# Shaping a minibinder against Nitrosomonas dihydroneopterin aldolase

This site on dihydroneopterin aldolase from Nitrosomonas posed a problem of mixed chemistry. Aromatic and aliphatic side chains lay among lysines and acidic residues, on a surface assembled from helix, strand and loop. A binder had to cover the greasy parts while accommodating the polar groups beside them.

Target sequence: MDIIFLEAFRIKTLIGIYPWEKKIPQTIELNLEIGLPSKHDYLTDQIEDTLDYAQIVERIRAMLAEQHFSLLETLTENIAQMILTEFQSPWVKVNAAKLDVLDGVRKLGITIERGKRGQPHFS

Starting minibinder, 63 residues: GKGREKLLDVDVPEHEVPQFERQLKKYIADYRRNPNYRGEYRVEAYPDPARRVVRRILYHYPQ

Backbone model:
Amino acid sequence: MDIIFLEAFRIKTLIGIYPWEKKIPQTIELNLEIGLPSKHDYLTDQIEDTLDYAQIVERIRAMLAEQHFSLLETLTENIAQMILTEFQSPWVKVNAAKLDVLDGVRKLGITIERGKRGQPHFS
Amino acid sequence: GKGREKLLDVDVPEHEVPQFERQLKKYIADYRRNPNYRGEYRVEAYPDPARRVVRRILYHYPQ
């Protein structure tokens, strides 16, 4: 299975359980691995023959502008389900982290994996 | 019409103050990049030991 990836996608959003976190946007860093649906013909060099990752970025920006989450677990689940259903990806891995939130800890986050990754053929 | 604007006024539990301070610094830096927010920034702190919170107020004083 071919995978498209987005690394170090930083976005500001209201995130957290504390009351002040509902007032001050925090920067989160997203790292995404996104499985391509069925076989693609990359030799056509046609945009219609590939997953439009620019639309995924815009959809994430829209989601986080419209909804504010208390938990990183909920934020990552919503991103994963959106990618699986709206972009018909068979599999996604989502890492989301808060930056510089604890002394001595550069990142604090969660990684989730959803869907069915292509299995190696074993006979 | 006053000469100052309150940008933020929140209660912060005492144990969360270090985390809040890191994010407040970033929040002020974002305002400083906006040309409409030239001027001075002042942060006031009002502890309330009975509730174990610190009220934090951010003011902007336009040029």
């Amino acid at each position: 299975m071919d995978i498209i990836f987005l690394e170090a996608f930083r976005i500001k959003t209201l995130i957290g359980i504390y009351p002040w976190e509902k007032k001050i946007p925090q920067t989160i860093e997203l790292n995404l691995e996104i499985g391509l649906p069925s076989k693609h013909d990359y030799l056509t060099d046609q945009i219609e023959d590939t997953l439009d990752y620019a639309q995924i970025v815009e959809r994430i920006r829209a989601m986080l502008a419209e909804q504010h989450f208390s938990l990183l677990e909920t934020l990552t689940e919503n991103i994963a389900q959106m990618i699986l259903t709206e972009f018909q990806s068979p599999w996604v891995k989502v890492n989301a982290a808060k930056l510089d939130v604890l002394d001595g800890v550069r990142k604090l986050g969660i990684t989730i994996e959803r869907g069915k990754r292509g299995q190696p053929h074993f006979s | 019409g006053k000469g100052r604007e309150k940008l933020l006024d929140v209660d912060v539990p005492e144990h969360e103050v270090p985390q809040f301070e890191r994010q407040l610094k970033k929040y002020i830096a974002d305002y400083r990049r906006n040309p409409n927010y030239r001027g001075e920034y002042r942060v006031e702190a009002y502890p309330d030991p009975a509730r174990r919170v610190v009220r934090r107020i951010l003011y902007h004083y336009p040029q």

All structures and binding effects described here were computed, and none was measured. A script chose the changes and applied them to the incumbent, meaning the best design so far.

## Leu8Ala, Val12Gln and Arg33Leu

On the binder's first strand, Leu8 rested against target Ile24 and Val12 against target Trp20. On its first helix, Arg33 sat near the like charge of target Lys12. Together, Leu8Ala, Val12Gln and Arg33Leu greatly weakened predicted binding and were dropped.

The binder could not be placed with confidence. Disturbing the strand's hydrophobic contacts may have outweighed any relief of charge repulsion, but the effects could not be separated.

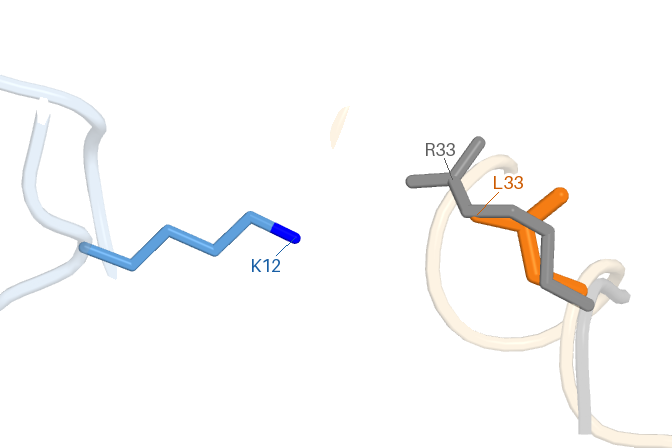
Arg33Leu near target Lys12, with the old side chain in gray, the new one in orange and the target in blue. Here and below, any dashes link polar atoms that lie close in one sampled model; a bond that most other predictions lack is treated as absent in the text.

## Phe20Tyr

Binder Phe20, on the helix, lay against target Trp20 and Ile24. For Phe20Tyr, the model expected binding to fall, so phenylalanine stayed.

Tyrosine kept both neighbors, and binder Pro13 reached target Tyr18. However, binder Gln19 lost its hydrogen bond to target Glu21, and binder Arg22 left target Leu102. The added hydroxyl may have suited this nonpolar patch poorly.

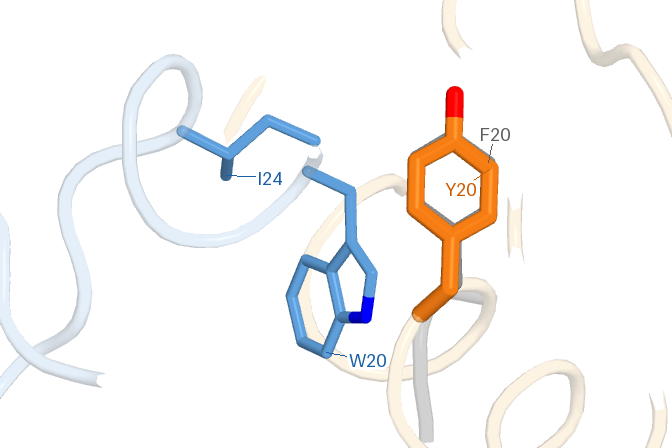
Phe20Tyr beside target Trp20 and Ile24.

## Val10Phe, Tyr27Met and Asp30Asn

This design combined Val10Phe, Tyr27Met and Asp30Asn. The strand's Val10 had touched target Trp20 and Lys23. On the helix, Tyr27 had covered target Ile24 and Pro25, and Asp30 had formed a salt bridge with target Lys12. The predicted outcome was a steep decline in binding, and the incumbent stood.

No reliable pose emerged. Crowding on the strand, loss of the helix's tyrosine ring and loss of the charge pair were all plausible causes.

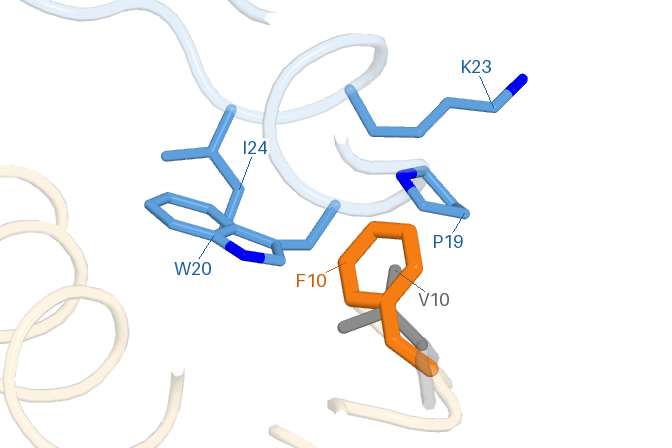
Val10Phe among target Pro19, Trp20, Lys23 and Ile24.

## Gln19Asp, Arg22Tyr and Lys26Leu

Along the binder helix, Gln19 touched target Trp20 and Val101 and hydrogen-bonded to target Glu21. Binder Arg22 lay against target Leu102 and formed a salt bridge with target Asp103, while binder Lys26 paired with target Asp100. Gln19Asp, Arg22Tyr and Lys26Leu weakened modelled binding and were discarded.

The pose was uncertain. Removing two positive charges and adding a negative one probably made a poorer match for this acidic stretch of the target.

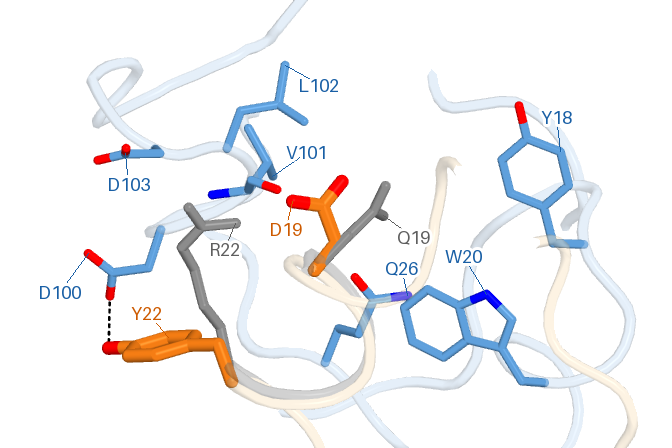
Gln19Asp and Arg22Tyr with target residues including Trp20, Asp100, Val101, Leu102 and Asp103.

## Phe20His

The ring of binder Phe20 spanned target Trp20 and Ile24. With Phe20His, binding was expected to fall, and the incumbent was retained.

Histidine reached target Trp20 but not Ile24. Elsewhere, binder Leu8 gained target Lys23 and binder Arg22 lost target Leu102. As with tyrosine, a more polar ring seemed a worse partner for these hydrophobic side chains.

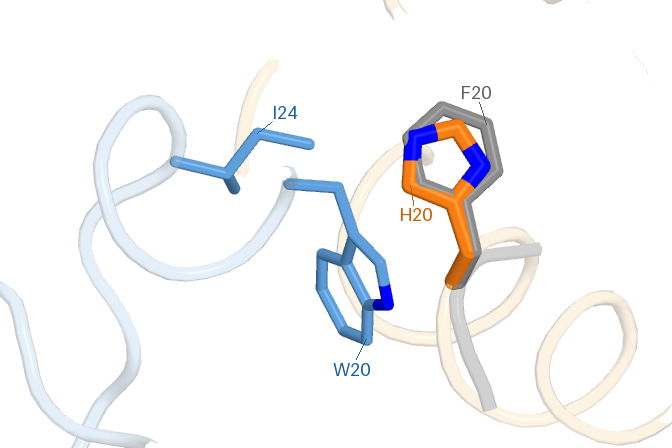
Phe20His beside target Trp20 and Ile24.

## Val12Ile, Glu16Leu and Phe20Ile

The binder received Val12Ile, Glu16Leu and Phe20Ile. Its Val12 and Phe20 had pressed against target Trp20, with Phe20 also meeting target Ile24. Its helical Glu16 had hydrogen-bonded to the same tryptophan and touched target Tyr18. The computed result was a large decline in binding, and none of the changes was kept.

There was no dependable pose to inspect. Reshaping so much of the tryptophan's surroundings at once may have spoiled the fit.

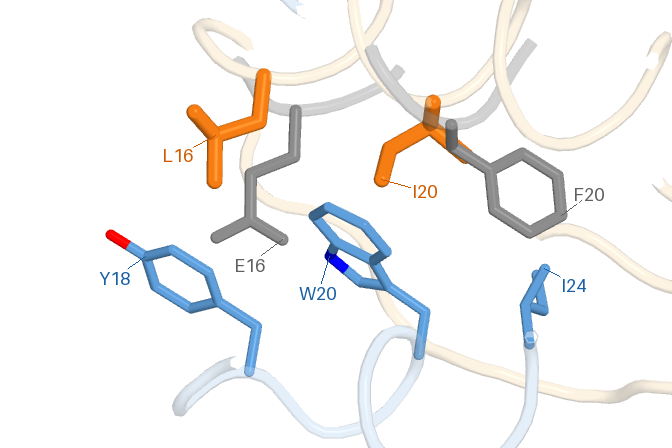
Glu16Leu and Phe20Ile with target Tyr18, Trp20 and Ile24.

## Leu8Ile, Glu16Asp and Arg22Val

Binder Leu8 met target Ile24, binder Glu16 engaged target Tyr18 and Trp20, and binder Arg22 reached target Leu102 and Asp103. Leu8Ile, Glu16Asp and Arg22Val lowered predicted binding, leaving the incumbent in place.

The model did not settle on a bound arrangement. Aspartate and valine may have been too short to reach the former partners, though no single change could be blamed.

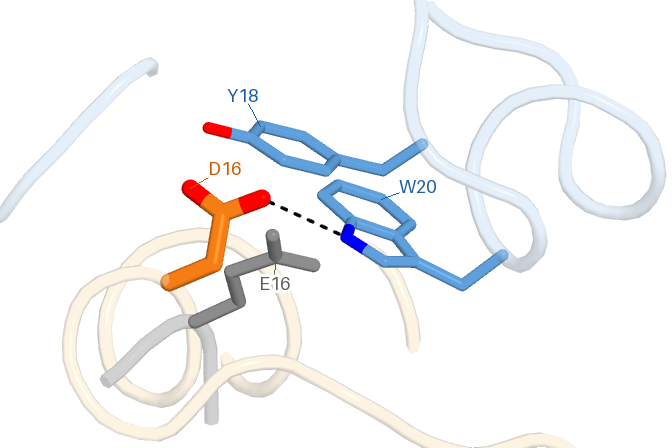
Glu16Asp near target Tyr18 and Trp20.

## Glu16Tyr

Binder Glu16 leaned on target Tyr18 and hydrogen-bonded to target Trp20. For Glu16Tyr, the model expected binding to drop, and the change was set aside.

This change alone left the pose in doubt. A bulky, rigid ring may not have fitted beside the target's two aromatic residues.

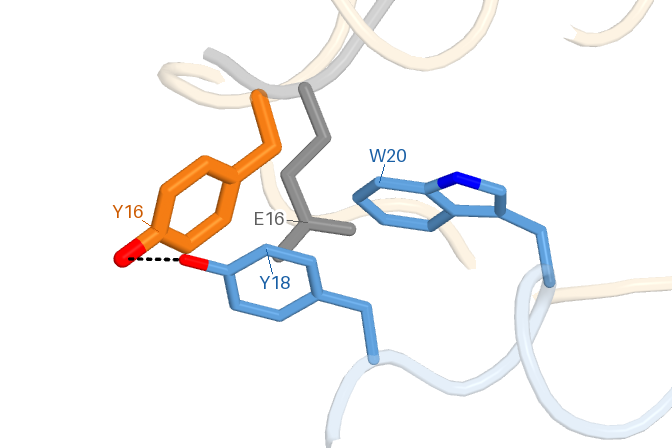
Glu16Tyr near target Tyr18 and Trp20.

## Arg22Ile

Arg22Ile replaced the helical arginine that touched target Leu102 and formed a salt bridge with target Asp103. The predicted outcome was essentially no change in binding, so the starting design remained the incumbent.

Isoleucine lay against target Asp100. Binder Gln23 gained a hydrogen bond to that residue's backbone, while binder Gln19 met target Leu102 and lost its bond to target Glu21. The salt bridge was apparently dispensable, or the new contacts made up for it.

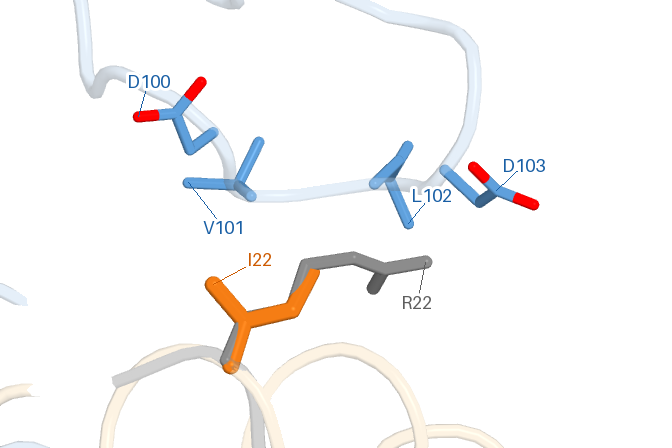
Arg22Ile alongside target Asp100, Val101, Leu102 and Asp103.

## Glu16Gln

The acidic side chain of binder Glu16 touched target Tyr18 and hydrogen-bonded to target Trp20. Glu16Gln improved predicted binding, and this design became the incumbent.

Glutamine stayed against target Tyr18, although the bond to Trp20 was absent, as was the one between binder Gln19 and target Glu21. Binder Pro13 now touched target Tyr18, binder His15 hydrogen-bonded to it, and binder Leu8 met target Lys23. The likely benefit was shedding a negative charge near target Glu21 while preserving the side chain's size and shape, which tyrosine had not done.

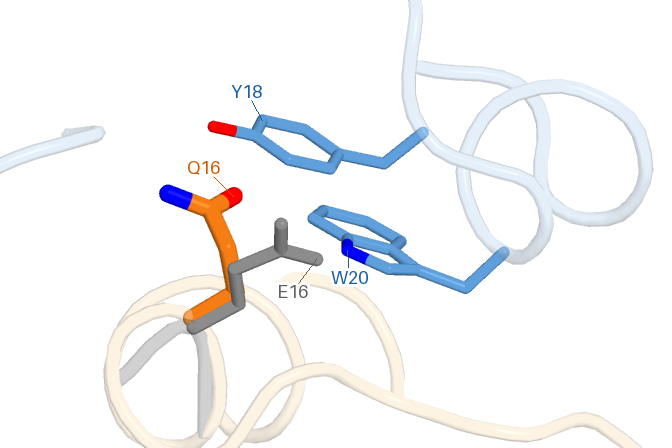
Glu16Gln near target Tyr18 and Trp20.

## Val12Phe

On the binder strand, Val12 sat against target Trp20. For Val12Phe, the model expected binding to fall, and valine was kept.

Phenylalanine still touched the tryptophan, but binder His15 lost both its packing and its hydrogen bond with target Tyr18. The larger side chain may have nudged the neighboring interface apart without finding a new partner.

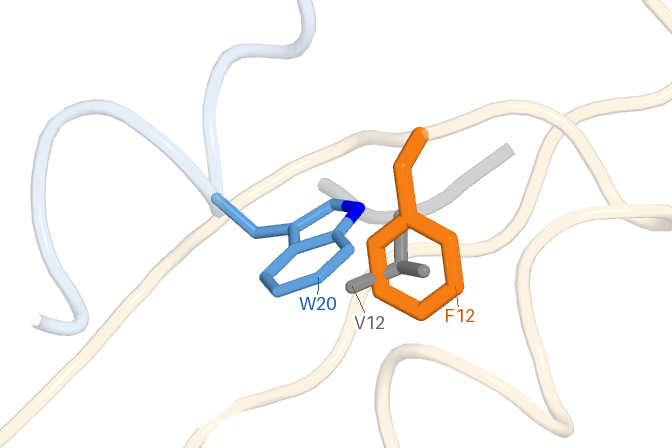
Val12Phe beside target Trp20.

## Gln19Tyr

Gln19Tyr altered a helix position that, in the incumbent, contacted target Trp20 and Leu102. The computed outcome was an improvement in binding, and the change was carried forward with Glu16Gln.

Tyrosine lay against target Trp20, Gln26, Asp100 and Val101 and hydrogen-bonded to Gln26. Binder Gln16 also gained contact with target Trp20. Bridging the tryptophan and the target's nearby strand and loop seemed to outweigh the losses: binder His15 left target Tyr18, and binder Arg22 gave up its salt bridge with target Asp103.

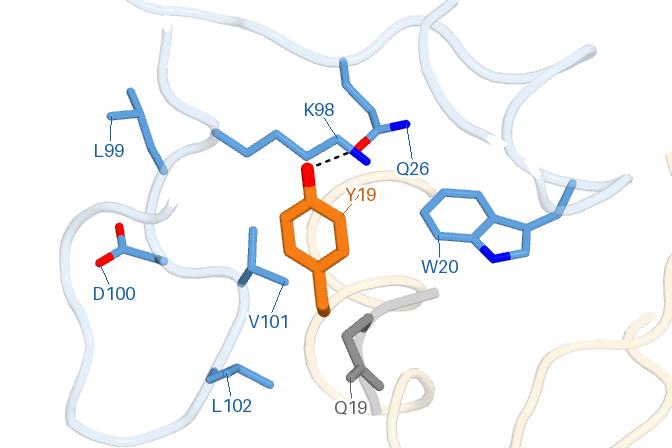
Gln19Tyr with target residues including Trp20, Gln26, Asp100, Val101 and Leu102.

## Val10Ile, Tyr27Trp and Arg38Lys

Binder Val10 touched target Trp20 and Lys23, and binder Tyr27 covered target Ile24 and Pro25. Arg38, in a binder loop, had no lasting contact with the target. Val10Ile, Tyr27Trp and Arg38Lys strengthened predicted binding, and all three entered the incumbent.

Isoleucine kept valine's partners and added target Pro19, tryptophan covered the same residues as tyrosine, and lysine found no consistent partner. Binder Leu8 lost target Ile24. Fuller hydrophobic coverage was a plausible explanation, but the gain belonged to the set as a whole.

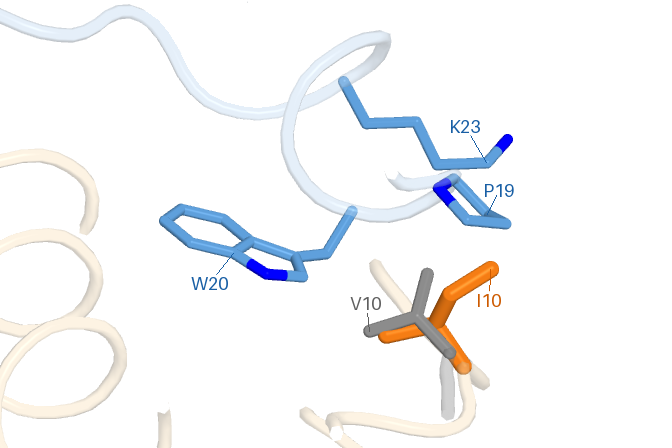
Val10Ile among target Pro19, Trp20 and Lys23.

## Gln16Glu

In this incumbent, binder Gln16 touched target Tyr18 and Trp20 and hydrogen-bonded to the latter. For Gln16Glu, binding was expected to fall, so glutamine stayed.

Glutamate kept target Tyr18, lost Trp20 and sat close to the negative charge of target Glu21. A regained hydrogen bond from binder His15 to target Tyr18 did not compensate. This reversal supported the inference that charge repulsion disfavored an acid here.

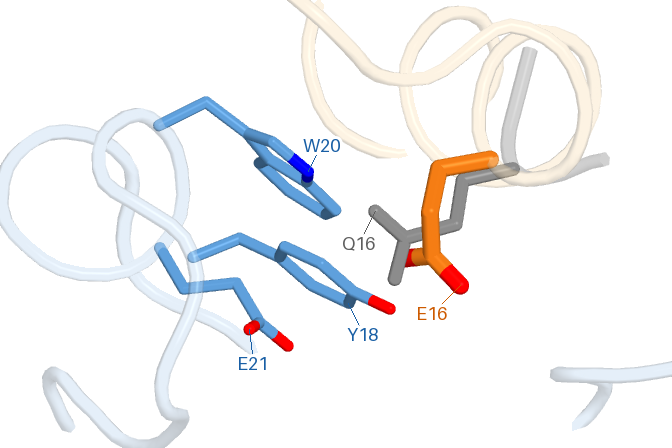
Gln16Glu with target Tyr18, Trp20 and Glu21.

## Tyr19Phe

Tyr19Phe removed the hydroxyl from the binder residue that contacted target Trp20, Gln26, Asp100 and Val101 and hydrogen-bonded to Gln26. The predicted outcome was a large decline in binding, and tyrosine was retained.

Phenylalanine kept the same neighbors but could not make the hydrogen bond, and binder Gln16 no longer packed against target Trp20. New contacts from binder His15 to target Tyr18 and from binder Gln23 to target Gln26 did not offset this. The hydroxyl therefore appeared important, probably through its bond to target Gln26.

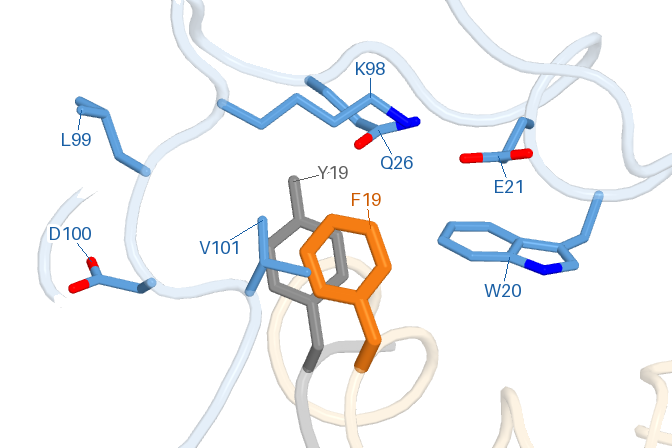
Tyr19Phe with target residues including Trp20, Gln26, Asp100 and Val101.

## Pro13Leu

Pro13, on the binder strand, rested against target Tyr18. Pro13Leu had no clear effect on predicted binding and was not adopted.

Leucine touched the same tyrosine, suggesting that either nonpolar side chain could supply this contact.

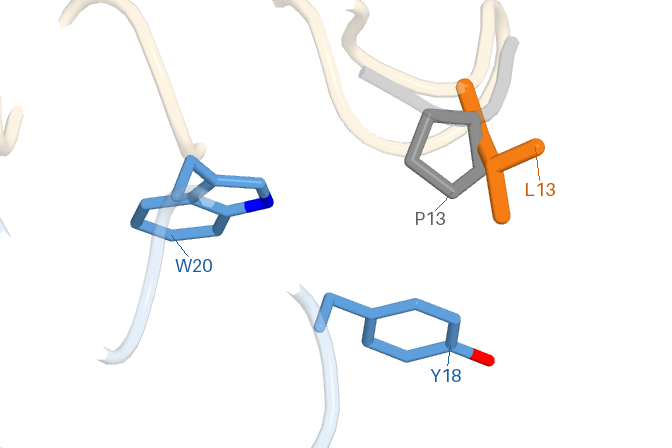
Pro13Leu near target Tyr18 and Trp20.

## The final design

The best design carried Val10Ile, Glu16Gln, Gln19Tyr, Tyr27Trp and Arg38Lys. Its predicted binding was far better than that of the starting design, and its interface was modelled with confidence.

Final sequence: GKGREKLLDIDVPEHQVPYFERQLKKWIADYRRNPNYKGEYRVEAYPDPARRVVRRILYHYPQ

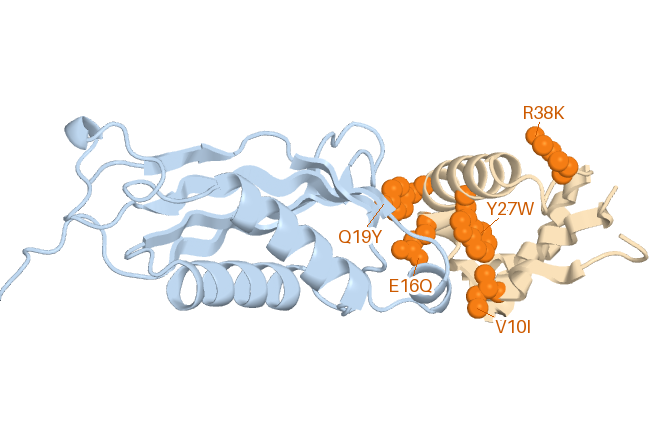
The whole final complex, with the target in pale blue, the binder in pale orange and the side chains that differ from the start as orange spheres.

## What the target wanted from a binder

The predictions favored a binder built around target Trp20, which was contacted by binder Ile10 and Val12 from the strand and by Gln16, Tyr19, Phe20 and Gln23 from the helix. The clearest preferences lay on that helix. Position 19 favored tyrosine, with a hydroxyl able to reach target Gln26. Position 16 favored a neutral, flexible amide near target Tyr18, Trp20 and Glu21. Position 20 favored a nonpolar phenyl ring across target Trp20 and Ile24.

Binder Ile10 and Trp27 supplied hydrophobic cover near target Pro19 and Pro25 respectively, though they were tested only as part of a set. The salt bridge from binder Asp30 to target Lys12 persisted, but its worth was never isolated. Binder positions 13 and 22 each tolerated an aliphatic replacement.

On the binder, the predictions argued against an acid or a bulky ring at position 16, a large aromatic residue at 12, a more polar ring at 20 and, most strongly among the single changes, removal of the tyrosine hydroxyl at 19.